# ParE and an antibody Fv: mutations at the modelled interface

The target is the plasmid stabilization protein ParE from Hyphomicrobiales.

Target sequence: MTPRLTREAVADLSRLYIDGFETFGSRQADRYAEGLEATLGRIAAYPRMACERPEFDPPLRLHPYGSHLIVYLISEDEDVLVIRILNARQDWQAALS

Starting antibody, heavy and light variable domains, each chain numbered sequentially: VH: QVQLQQSGAELVRPGTSVKISCKASGYTSDDYTMGWVKQRPGHGLEWIGDIQMDTGRKNYNEKFKGKATLTADTSSSTAYMQLSSLTSEDSAVYFCATDKFPDEYWGQGTTLTVSS VL: DIQMTQSSSSFSVSLGDRTTITCKASEDISLILAWFQQKPGNAPRLLISGADYLQTGVPSRFSGSGSGKDYTLSITSLQTEDVATYYCQQLNSYPFTFGGGTKLEIK

Modelled complex:
Amino acid sequence: MTPRLTREAVADLSRLYIDGFETFGSRQADRYAEGLEATLGRIAAYPRMACERPEFDPPLRLHPYGSHLIVYLISEDEDVLVIRILNARQDWQAALS
Amino acid sequence: QVQLQQSGAELVRPGTSVKISCKASGYTSDDYTMGWVKQRPGHGLEWIGDIQMDTGRKNYNEKFKGKATLTADTSSSTAYMQLSSLTSEDSAVYFCATDKFPDEYWGQGTTLTVSS
Amino acid sequence: DIQMTQSSSSFSVSLGDRTTITCKASEDISLILAWFQQKPGNAPRLLISGADYLQTGVPSRFSGSGSGKDYTLSITSLQTEDVATYYCQQLNSYPFTFGGGTKLEIK
């Protein structure tokens, strides 16, 4: 089961793949992307394992993978929507405000 | 390959200011964040703050507000940290660091000695 | 601020043994935790991010685990090159605080 991604989250995925490809080539970039996809599957299966962050409106949940944070919410239908996939050390609070 | 090169060691008097630089090379864009870390002997590591290189947006540890001022020059890919009103408690090694997928990069460290 | 506590400041371990280093957060950090290794005279080296993600080039004898407030770095089959100080860092909330460090020695 794969969660839905916003247009911005899809762009985030593209950027991180390109960055990894430019640094290490396709093999390492593919491996990172595969691990990220597996993590998205775990979030879809167990969406409440990360706590809600009420300081955001709407409240968001953050789950790490590698050097990134997967930012998501749970819709009323219990579906997971991934909002962004941001670098953990970037100013991600600004990106989410 | 990304490299962070920090300015050299400083020996300074109390009450003065110092400006430490961290020059990044190997990045293709400036949409990353430069963090700063303090290490005193026996005190481990302390996060000082960070600066987003392309926007200049800053986040500070409250303990370092008024002590540290972070700036960036995007034309030279260089981040700066100014430390003011220096005391012996500011004697430490200071590191800059970025997080660029897939790896994290650290400068070599800058030793600051504040001595009368 | 979220306080990060490493219960042991130092301890000695025999070569080849398994050891664990613990890190406790003052509040739930939702797996947003990194482990660093630092040897004297060097910058810290990131070993693990996201509580359990092993960085490229880090030996598989290192692993991370935990949840909520409680996290563990494990080293199996300790080698001489693993002698270092180990720090945890939370990246859940500003300021991104570090633990006090755990110095690992042989014998």
């Amino acid at each position: 089961m794969t969660p839905r991604l916003t247009r911005e989250a899809v762009a985030d995925l593209s950027r991180l793949y390109i960055d990894g490809f430019e640094t290490f080539g396709s093999r390492q970039a593919d491996r990172y992307a595969e691990g990220l996809e597996a993590t998205l599957g775990r979030i879809a299966a167990y969406p409440r394992m990360a706590c809600e962050r009420p300081e955001f409106d709407p409240p968001l949940r953050l789950h790490p993978y590698g050097s990134h944070l997967i930012v998501y919410l749970i819709s009323e239908d219990e579906d997971v929507l991934v909002i962004r996939i941001l670098n953990a050390r970037q100013d991600w609070q600004a990106a989410l405000s | 390959q990304v490299q962070l090169q920090q300015s050299g060691a400083e020996l300074v008097r109390p009450g003065t200011s110092v400006k430490i630089s961290c020059k990044a090379s190997g990045y293709t864009s400036d949409d990353y964040t430069m963090g700063w870390v303090k290490q005193r002997p026996g005190h481990g590591l302390e996060w000082i703050g960070d600066i987003q290189m392309d926007t200049g947006r800053k986040n500070y540890n409250e303990k370092f507000k008024g002590k540290a001022t972070l700036t960036a020059d995007t034309s030279s890919s260089t981040a700066y940290m100014q430390l003011s009103s220096l005391t012996s408690e500011d004697s430490a090694v200071y590191f800059c660091a970025t997080d660029k997928f897939p790896d994290e990069y650290w400068g070599q460290g800058t030793t600051l000695t504040v001595s009368s | 601020d979220i306080q990060m506590t490493q219960s042991s400041s130092s301890f000695s371990v025999s070569l080849g043994d398994r050891t664990t280093i613990t890190c406790k957060a003052s509040e739930d950090i939702s797996l947003i935790l990194a482990w660093f290794q630092q040897k004297p005279g060097n910058a810290p080296r990131l070993l693990i991010s996201g509580a359990d993600y092993l960085q490229t080039g880090v030996p598989s004898r290192f692993s991370g685990s935990g949840s909520g407030k409680d996290y563990t770095l494990s080293i199996t089959s300790l080698q001489t090159e693993d002698v270092a100080t180990y720090y945890c860092q939370q990246l859940n909330s500003y300021p991104f605080t570090f633990g006090g460090g755990t110095k690992l020695e042989i014998k």

The structures here are modelled, and every effect on binding is a prediction computed from them, not a measurement.

## Heavy P102D with light L31G

The heavy P102D / light L31G variant's affinity probably rises above the parent, the starting antibody, by a wide margin. Heavy P102 sits in CDR-H3 and rests against target T23 and F24. As D102 it hydrogen-bonds to target Q28, lies against Y32, and makes a backbone hydrogen bond to S67. Light L31, in CDR-L1, packs on target H63 and P64, whereas G31 only grazes P64. Nearby, heavy T33 and D99 gain contacts with target Q90. A likely reason is that a polar residue at heavy 102 finds partners that proline's side chain cannot hydrogen-bond, although the two mutations are not separated. Both are carried forward.

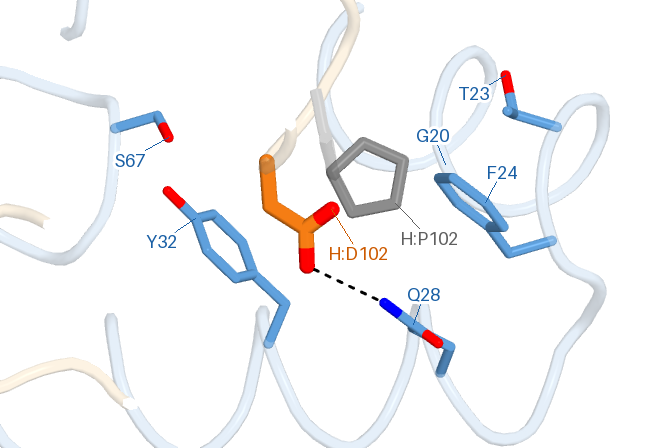
Heavy P102D, with the old side chain in gray, the new one in orange and target residues G20, T23, F24, Q28, Y32 and S67 in blue. Throughout, dashed lines are the polar contacts of just the one model drawn; the description keeps to bonds found in a majority of the models.

## Light S49F with light G50L

Where light S49F and G50L are made, this binder's predicted affinity slips far below the parent. Light S49 is a framework residue next to CDR-L2; its side chain hydrogen-bonds to the backbone of target G66 and S67. Its neighbor G50, in CDR-L2, pairs backbone to backbone with G66. With F49 and L50 in place, the model no longer settles on a dependable arrangement, so no new contacts can be read. One plausible reason is that two large, greasy side chains do not fit where two very small residues sat. The parent is kept.

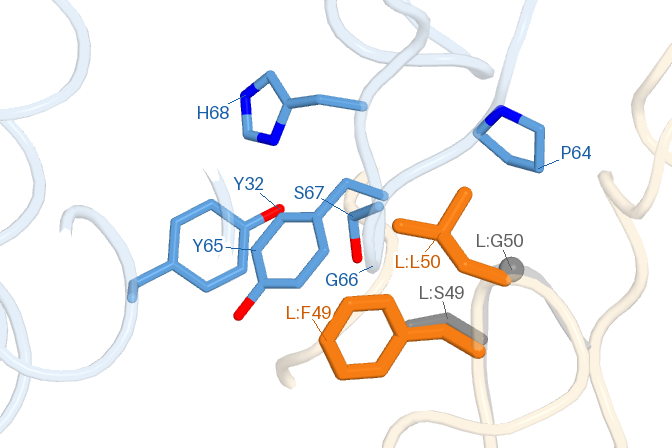
Light S49F and G50L, laid onto the earlier design's pose, with target residues Y32, P64, Y65, G66, S67 and H68.

## Light Y94R

Regarding the target, the light Y94R variant is predicted to be a plainly better binder than the parent. Light Y94 lies in CDR-L3 and packs on target Q93. R94 instead hydrogen-bonds to the backbone of target R89 and Q90. Around it, light S49 gains a hydrogen bond to the side chain of S67 and light L91 now touches A88, while heavy T33 and D99 give up their contacts with Q90. This mutation stands alone, so the gain belongs to it. The long, polar arginine probably suits this stretch because it can bond to exposed backbone. The design with R94 becomes the parent.

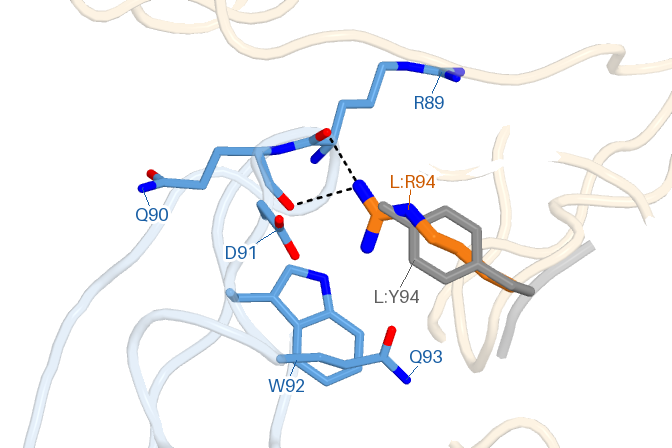
Light Y94R, with target residues R89, Q90, D91, W92 and Q93.

## Heavy N59T and E104P with light T56K

According to the prediction, heavy N59T / E104P with light T56K makes the binder much worse at holding the target. Heavy N59, in CDR-H2, hydrogen-bonds to target D91, and T59 keeps no steady contact. Heavy E104, in CDR-H3, forms a salt bridge with target R89, and P104 has no charge with which to replace it. Light T56, in CDR-L2, trades its hydrogen bond to target Q28 for simple packing on the same residue. Heavy D31 does gain a salt bridge with target R15, but this apparently does not compensate. The lost polar and charged contacts probably explain the drop, though not which mutation matters most. None is carried forward.

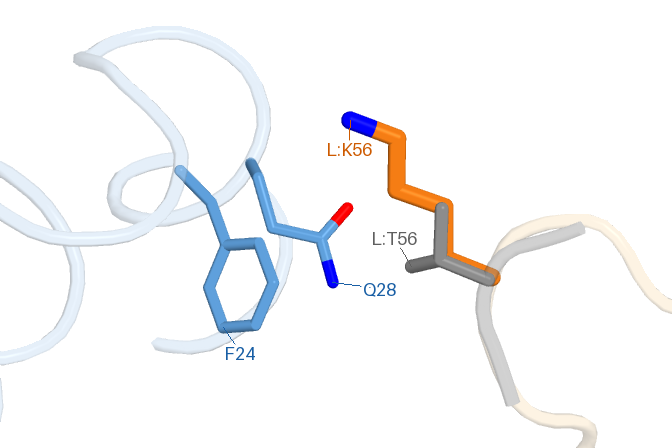
Light T56K, with target residues F24 and Q28.

## Light I32L with light S49G

The light I32L / S49G variant's affinity probably sinks below the parent, by a plain margin. Light I32, in CDR-L1, packs on target P64 and L69, and L32 covers the same two residues. The visible change is at light 49, where the serine's hydrogen bonds to target G66 and S67 disappear and G49 merely brushes G66. Glycine has no side chain to offer them, which is the likelier source of the loss, even though the mutations are tested together. Heavy K100 picks up packing on target T23 and light R94 a hydrogen bond to Q93, without rescuing the design. The parent stands.

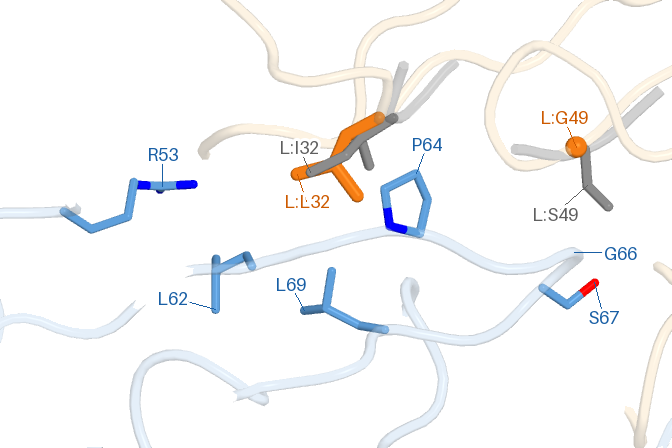
Light I32L and S49G, with target residues R53, L62, P64, G66, S67 and L69.

## Heavy R57V with light I32L and L91V

Where heavy R57V, light I32L and light L91V are made, this binder's affinity slips a long way, as modelled. Heavy R57, in CDR-H2, holds target D91 through a salt bridge and packs on A94; V57 scarcely reaches D91. Light L32 again matches isoleucine's packing on P64 and L69. Light L91, in CDR-L3, touches target A88 and R89, and the smaller V91 keeps only R89. Light S49 also loses its hydrogen bonds to S67. The missing charge opposite D91 is the most obvious deficit, but the mutations are not separated. The parent is unchanged.

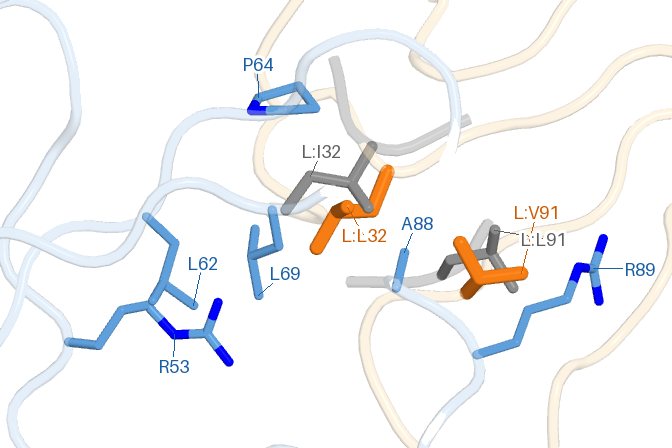
Light I32L and L91V, with target residues R53, L62, P64, L69, A88 and R89.

## Heavy Y105H with light Y53F and R94N

Regarding the target, the heavy Y105H / light Y53F / R94N variant is predicted to be a far worse binder than the parent. Heavy Y105, at the end of CDR-H3, only skims target T23 and F24. Light Y53, in CDR-L2, packs on target Y32, Y65 and G66, and light R94 bonds to the backbone of R89 and Q90. The model gives no trustworthy placement for the variant, so its new contacts remain unknown. Asparagine is shorter than arginine and may not reach the same backbone, but nothing here isolates that effect. All three mutations are dropped.

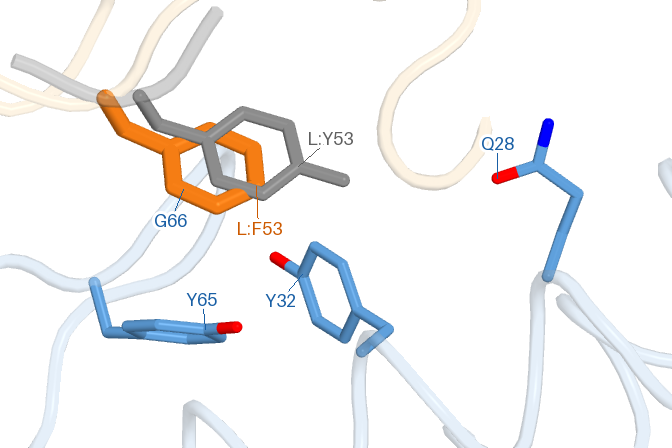
Light Y53F, with target residues Q28, Y32, Y65 and G66.

## Heavy R57M with light I32V and F96Y

According to the prediction, heavy R57M with light I32V / F96Y makes the binder much worse at holding the target. Heavy M57 is long but uncharged, and it only grazes target D91 and A94 where R57 formed a salt bridge. Light V32 still packs on target P64 and L69. Light F96, in CDR-L3, has weak contact with A88, R89 and W92, and Y96 is no more engaged. Light S49 loses its bonds to S67 here as well. The absent positive charge near D91 is a reasonable explanation, with the usual caution about combined mutations. The parent remains in place.

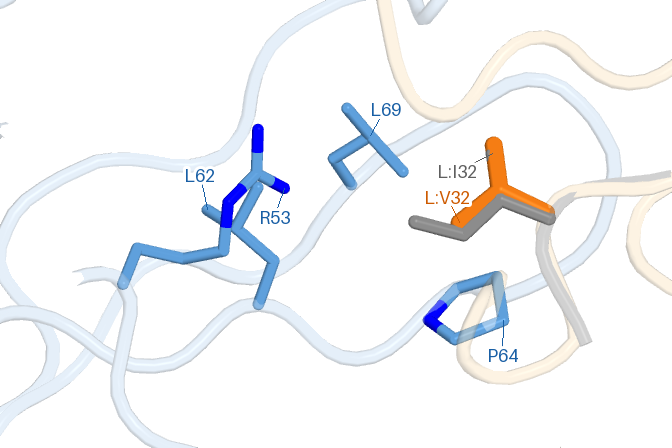
Light I32V, with target residues R53, L62, P64 and L69.

## Heavy K100H

The heavy K100H variant's affinity probably stays level with the parent. Heavy K100, in CDR-H3, forms a salt bridge with target D19. H100 hydrogen-bonds to D19 instead and adds packing on T23, while light Y53 gains a hydrogen bond to target R31. One polar link to D19 thus replaces another, which may be why the prediction hardly moves. The mutation is not adopted, and lysine stays at heavy 100.

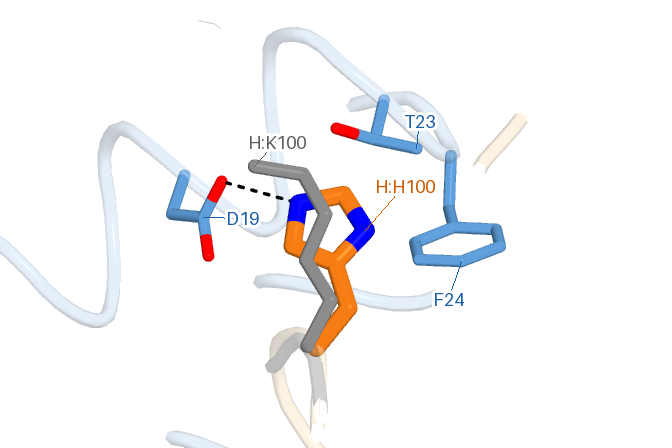
Heavy K100H, with target residues D19, T23 and F24.

## Heavy F101E and D102F with light I32L

Where heavy F101E, heavy D102F and light I32L are made, this binder's predicted affinity slips plainly. Heavy F101, in CDR-H3, packs on target L16, D19, G20, F24 and Y32. E101 keeps only D19 and G20, and its negative charge lies close to that of D19. F102 takes over much of the lost packing, touching L16, G20, F24, Q28, A29 and Y32, but D102's hydrogen bond to Q28 is gone. Light L32 retains L69 and loses P64. Like charges at heavy 101 and D19 probably contribute, yet the shares cannot be divided. The parent is retained.

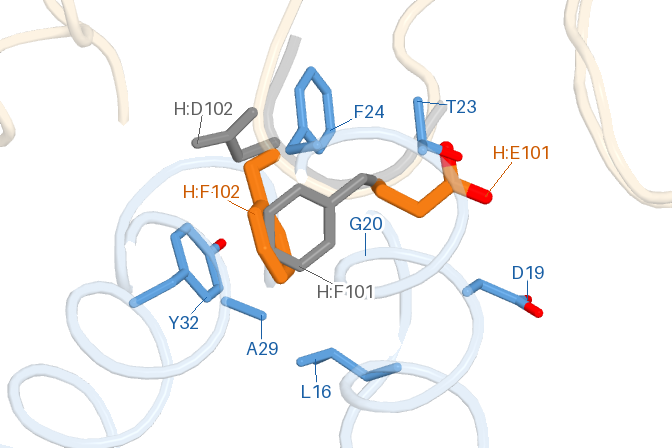
Heavy F101E and D102F, with target residues L16, D19, G20, T23, F24, A29 and Y32.

## Heavy F101L with light S30D and G50N

Regarding the target, the heavy F101L / light S30D / G50N variant is predicted to be a far worse binder than the parent. Leucine is greasy like phenylalanine but lacks the aromatic ring that lies among target L16, D19, G20, F24 and Y32. Light S30, in CDR-L1, hardly meets target L62 and P64, while light G50 pairs with the backbone of G66. The variant's pose is too uncertain to show what replaces these contacts, so the cause stays open. The parent continues unchanged.

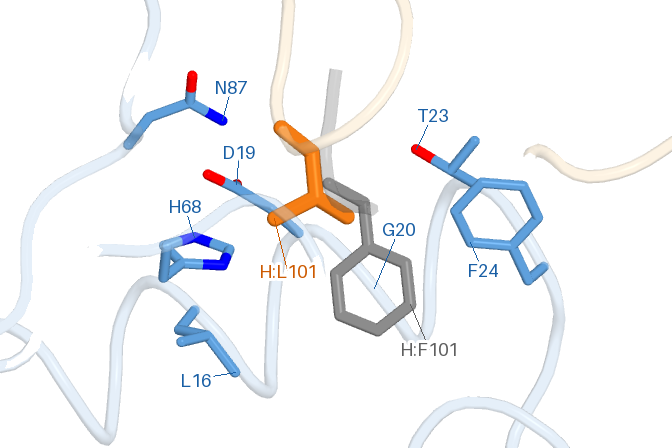
Heavy F101L, with target residues L16, D19, G20, T23, F24, H68 and N87.

## Heavy S29Y and D99S with light Y53H

According to the prediction, heavy S29Y / D99S with light Y53H makes the binder plainly better at holding the target. Heavy S29, in CDR-H1, has no steady contact, whereas Y29 packs on target R15. Beside it, heavy D31 gains a salt bridge with R15 and T28 a hydrogen bond to E22. Heavy D99, in CDR-H3, packs on N87; S99 hydrogen-bonds to N87 and packs on R89. Light H53 keeps Y32 and G66 but gives up Y65. Some bonds to S67 and R89 are lost. The new CDR-H1 contacts probably help, though no mutation can be credited alone. All three are carried forward.

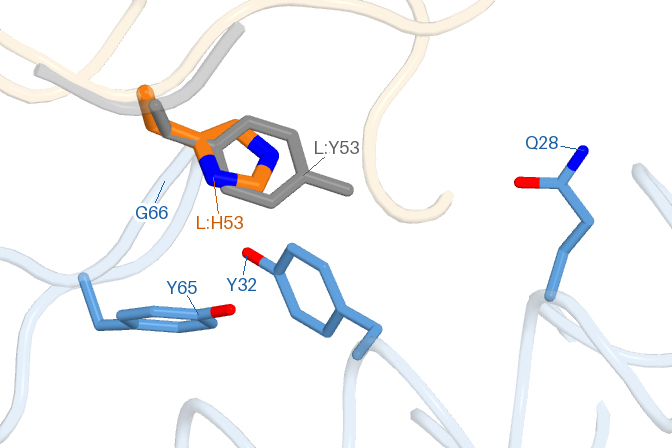
Light Y53H, with target residues Q28, Y32, Y65 and G66.

## Heavy S99R

The heavy S99R variant's affinity probably sinks far below the parent. Heavy S99 hydrogen-bonds to target N87 and packs on R89. R99 touches more residues, S67, N87 and R89, but the hydrogen bond is lost and its positive charge sits near that of R89. Heavy T28 also loses its bond to E22. With only one mutation made, the drop is due to arginine at this position, and repulsion from R89 is a likely reason. Serine stays.

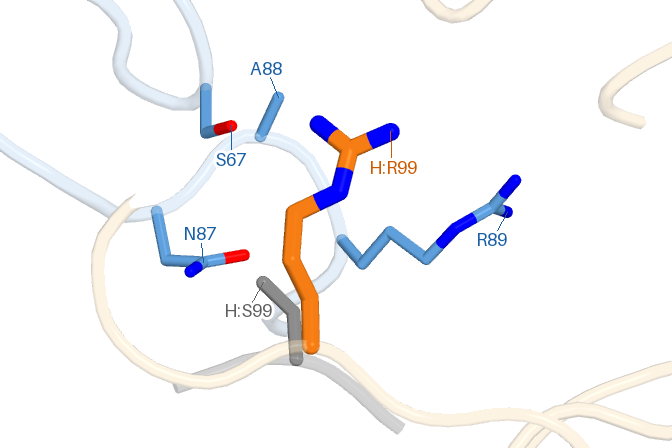
Heavy S99R, with target residues S67, N87, A88 and R89.

## Heavy T33E with light G50V

Where heavy T33E and light G50V are made, this binder's predicted affinity slips plainly. Heavy T33, in CDR-H1, packs on target Q90. E33 adds contact with D91, including a hydrogen bond to its backbone, but brings a negative charge beside that acidic residue. The salt bridge between heavy R57 and D91 disappears. Light V50 packs on P64 and S67 in place of G50's backbone pairing with G66. Like charges around D91 are a probable factor, with light G50V a possible second one. The parent is kept.

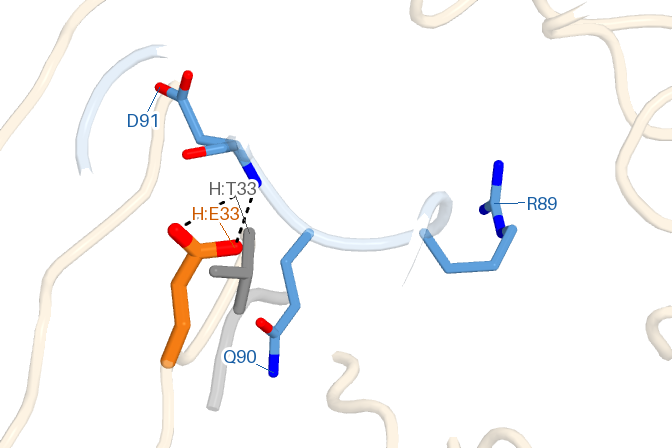
Heavy T33E, with target residues R89, Q90 and D91.

## Heavy N59S with light I32Y

Regarding the target, the heavy N59S / light I32Y variant is predicted to be a far worse binder than the parent. Heavy S59 loses N59's hydrogen bond to target D91 and finds no steady substitute. Light Y32 actually gains contact, packing on L62, P64 and L69 and hydrogen-bonding to the backbone of L62. The loss at D91 may therefore outweigh the gain, but the contacts do not settle the matter. Neither mutation is adopted.

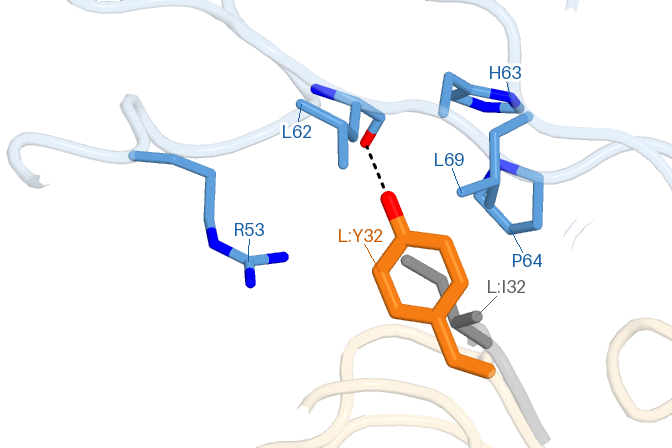
Light I32Y, with target residues R53, L62, H63, P64 and L69.

## The best design

The best predicted design is the one carrying heavy S29Y, D99S and P102D with light L31G, Y53H and Y94R. It is expected to bind far better than the starting antibody.

Final sequence: VH: QVQLQQSGAELVRPGTSVKISCKASGYTYDDYTMGWVKQRPGHGLEWIGDIQMDTGRKNYNEKFKGKATLTADTSSSTAYMQLSSLTSEDSAVYFCATSKFDDEYWGQGTTLTVSS VL: DIQMTQSSSSFSVSLGDRTTITCKASEDISGILAWFQQKPGNAPRLLISGADHLQTGVPSRFSGSGSGKDYTLSITSLQTEDVATYYCQQLNSRPFTFGGGTKLEIK

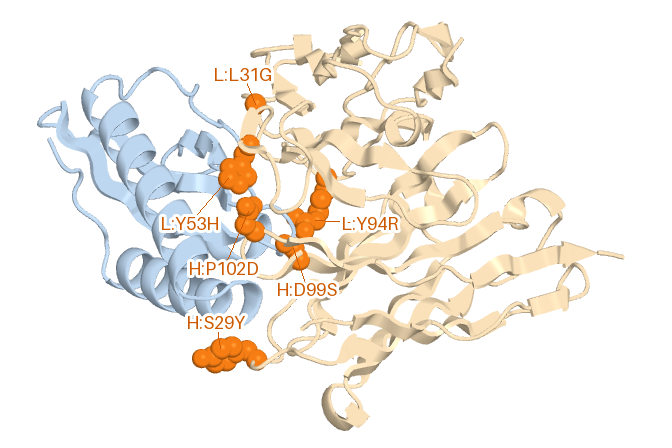
The whole final complex, target in pale blue and binder in pale orange, with the side chains that differ from the start as orange spheres.

## What this target wants from a binder

The predictions favor a positive charge at heavy 57, facing target D91: both uncharged replacements fall in losing combinations. Heavy N59 supports the same residue, and neither threonine nor serine keeps its contact. An acidic side chain at heavy 33 is best avoided there.

In CDR-H3, an aromatic residue at heavy 101 appears to suit the patch formed by L16, G20, F24 and Y32. Aspartate at heavy 102 adds polar contacts beside it. Heavy 99 favors a small polar residue near N87 and R89, and arginine is clearly disfavored. Heavy 100 tolerates either lysine or histidine near D19.

On the light chain, serine at 49 and glycine at 50 look worth keeping beside G66 and S67, since every replacement tried accompanies a loss. Arginine at light 94 has the clearest support, bonding to the target backbone around Q90. Light 32 sits on P64 and L69; other greasy residues largely preserve that packing, so its exact preference remains unresolved. Light 53 accepts histidine within a winning combination.

Overall, the predictions favor matching charge and polarity first: positive near D91, negative near R15 and R89, and small residues where the chains run close at G66.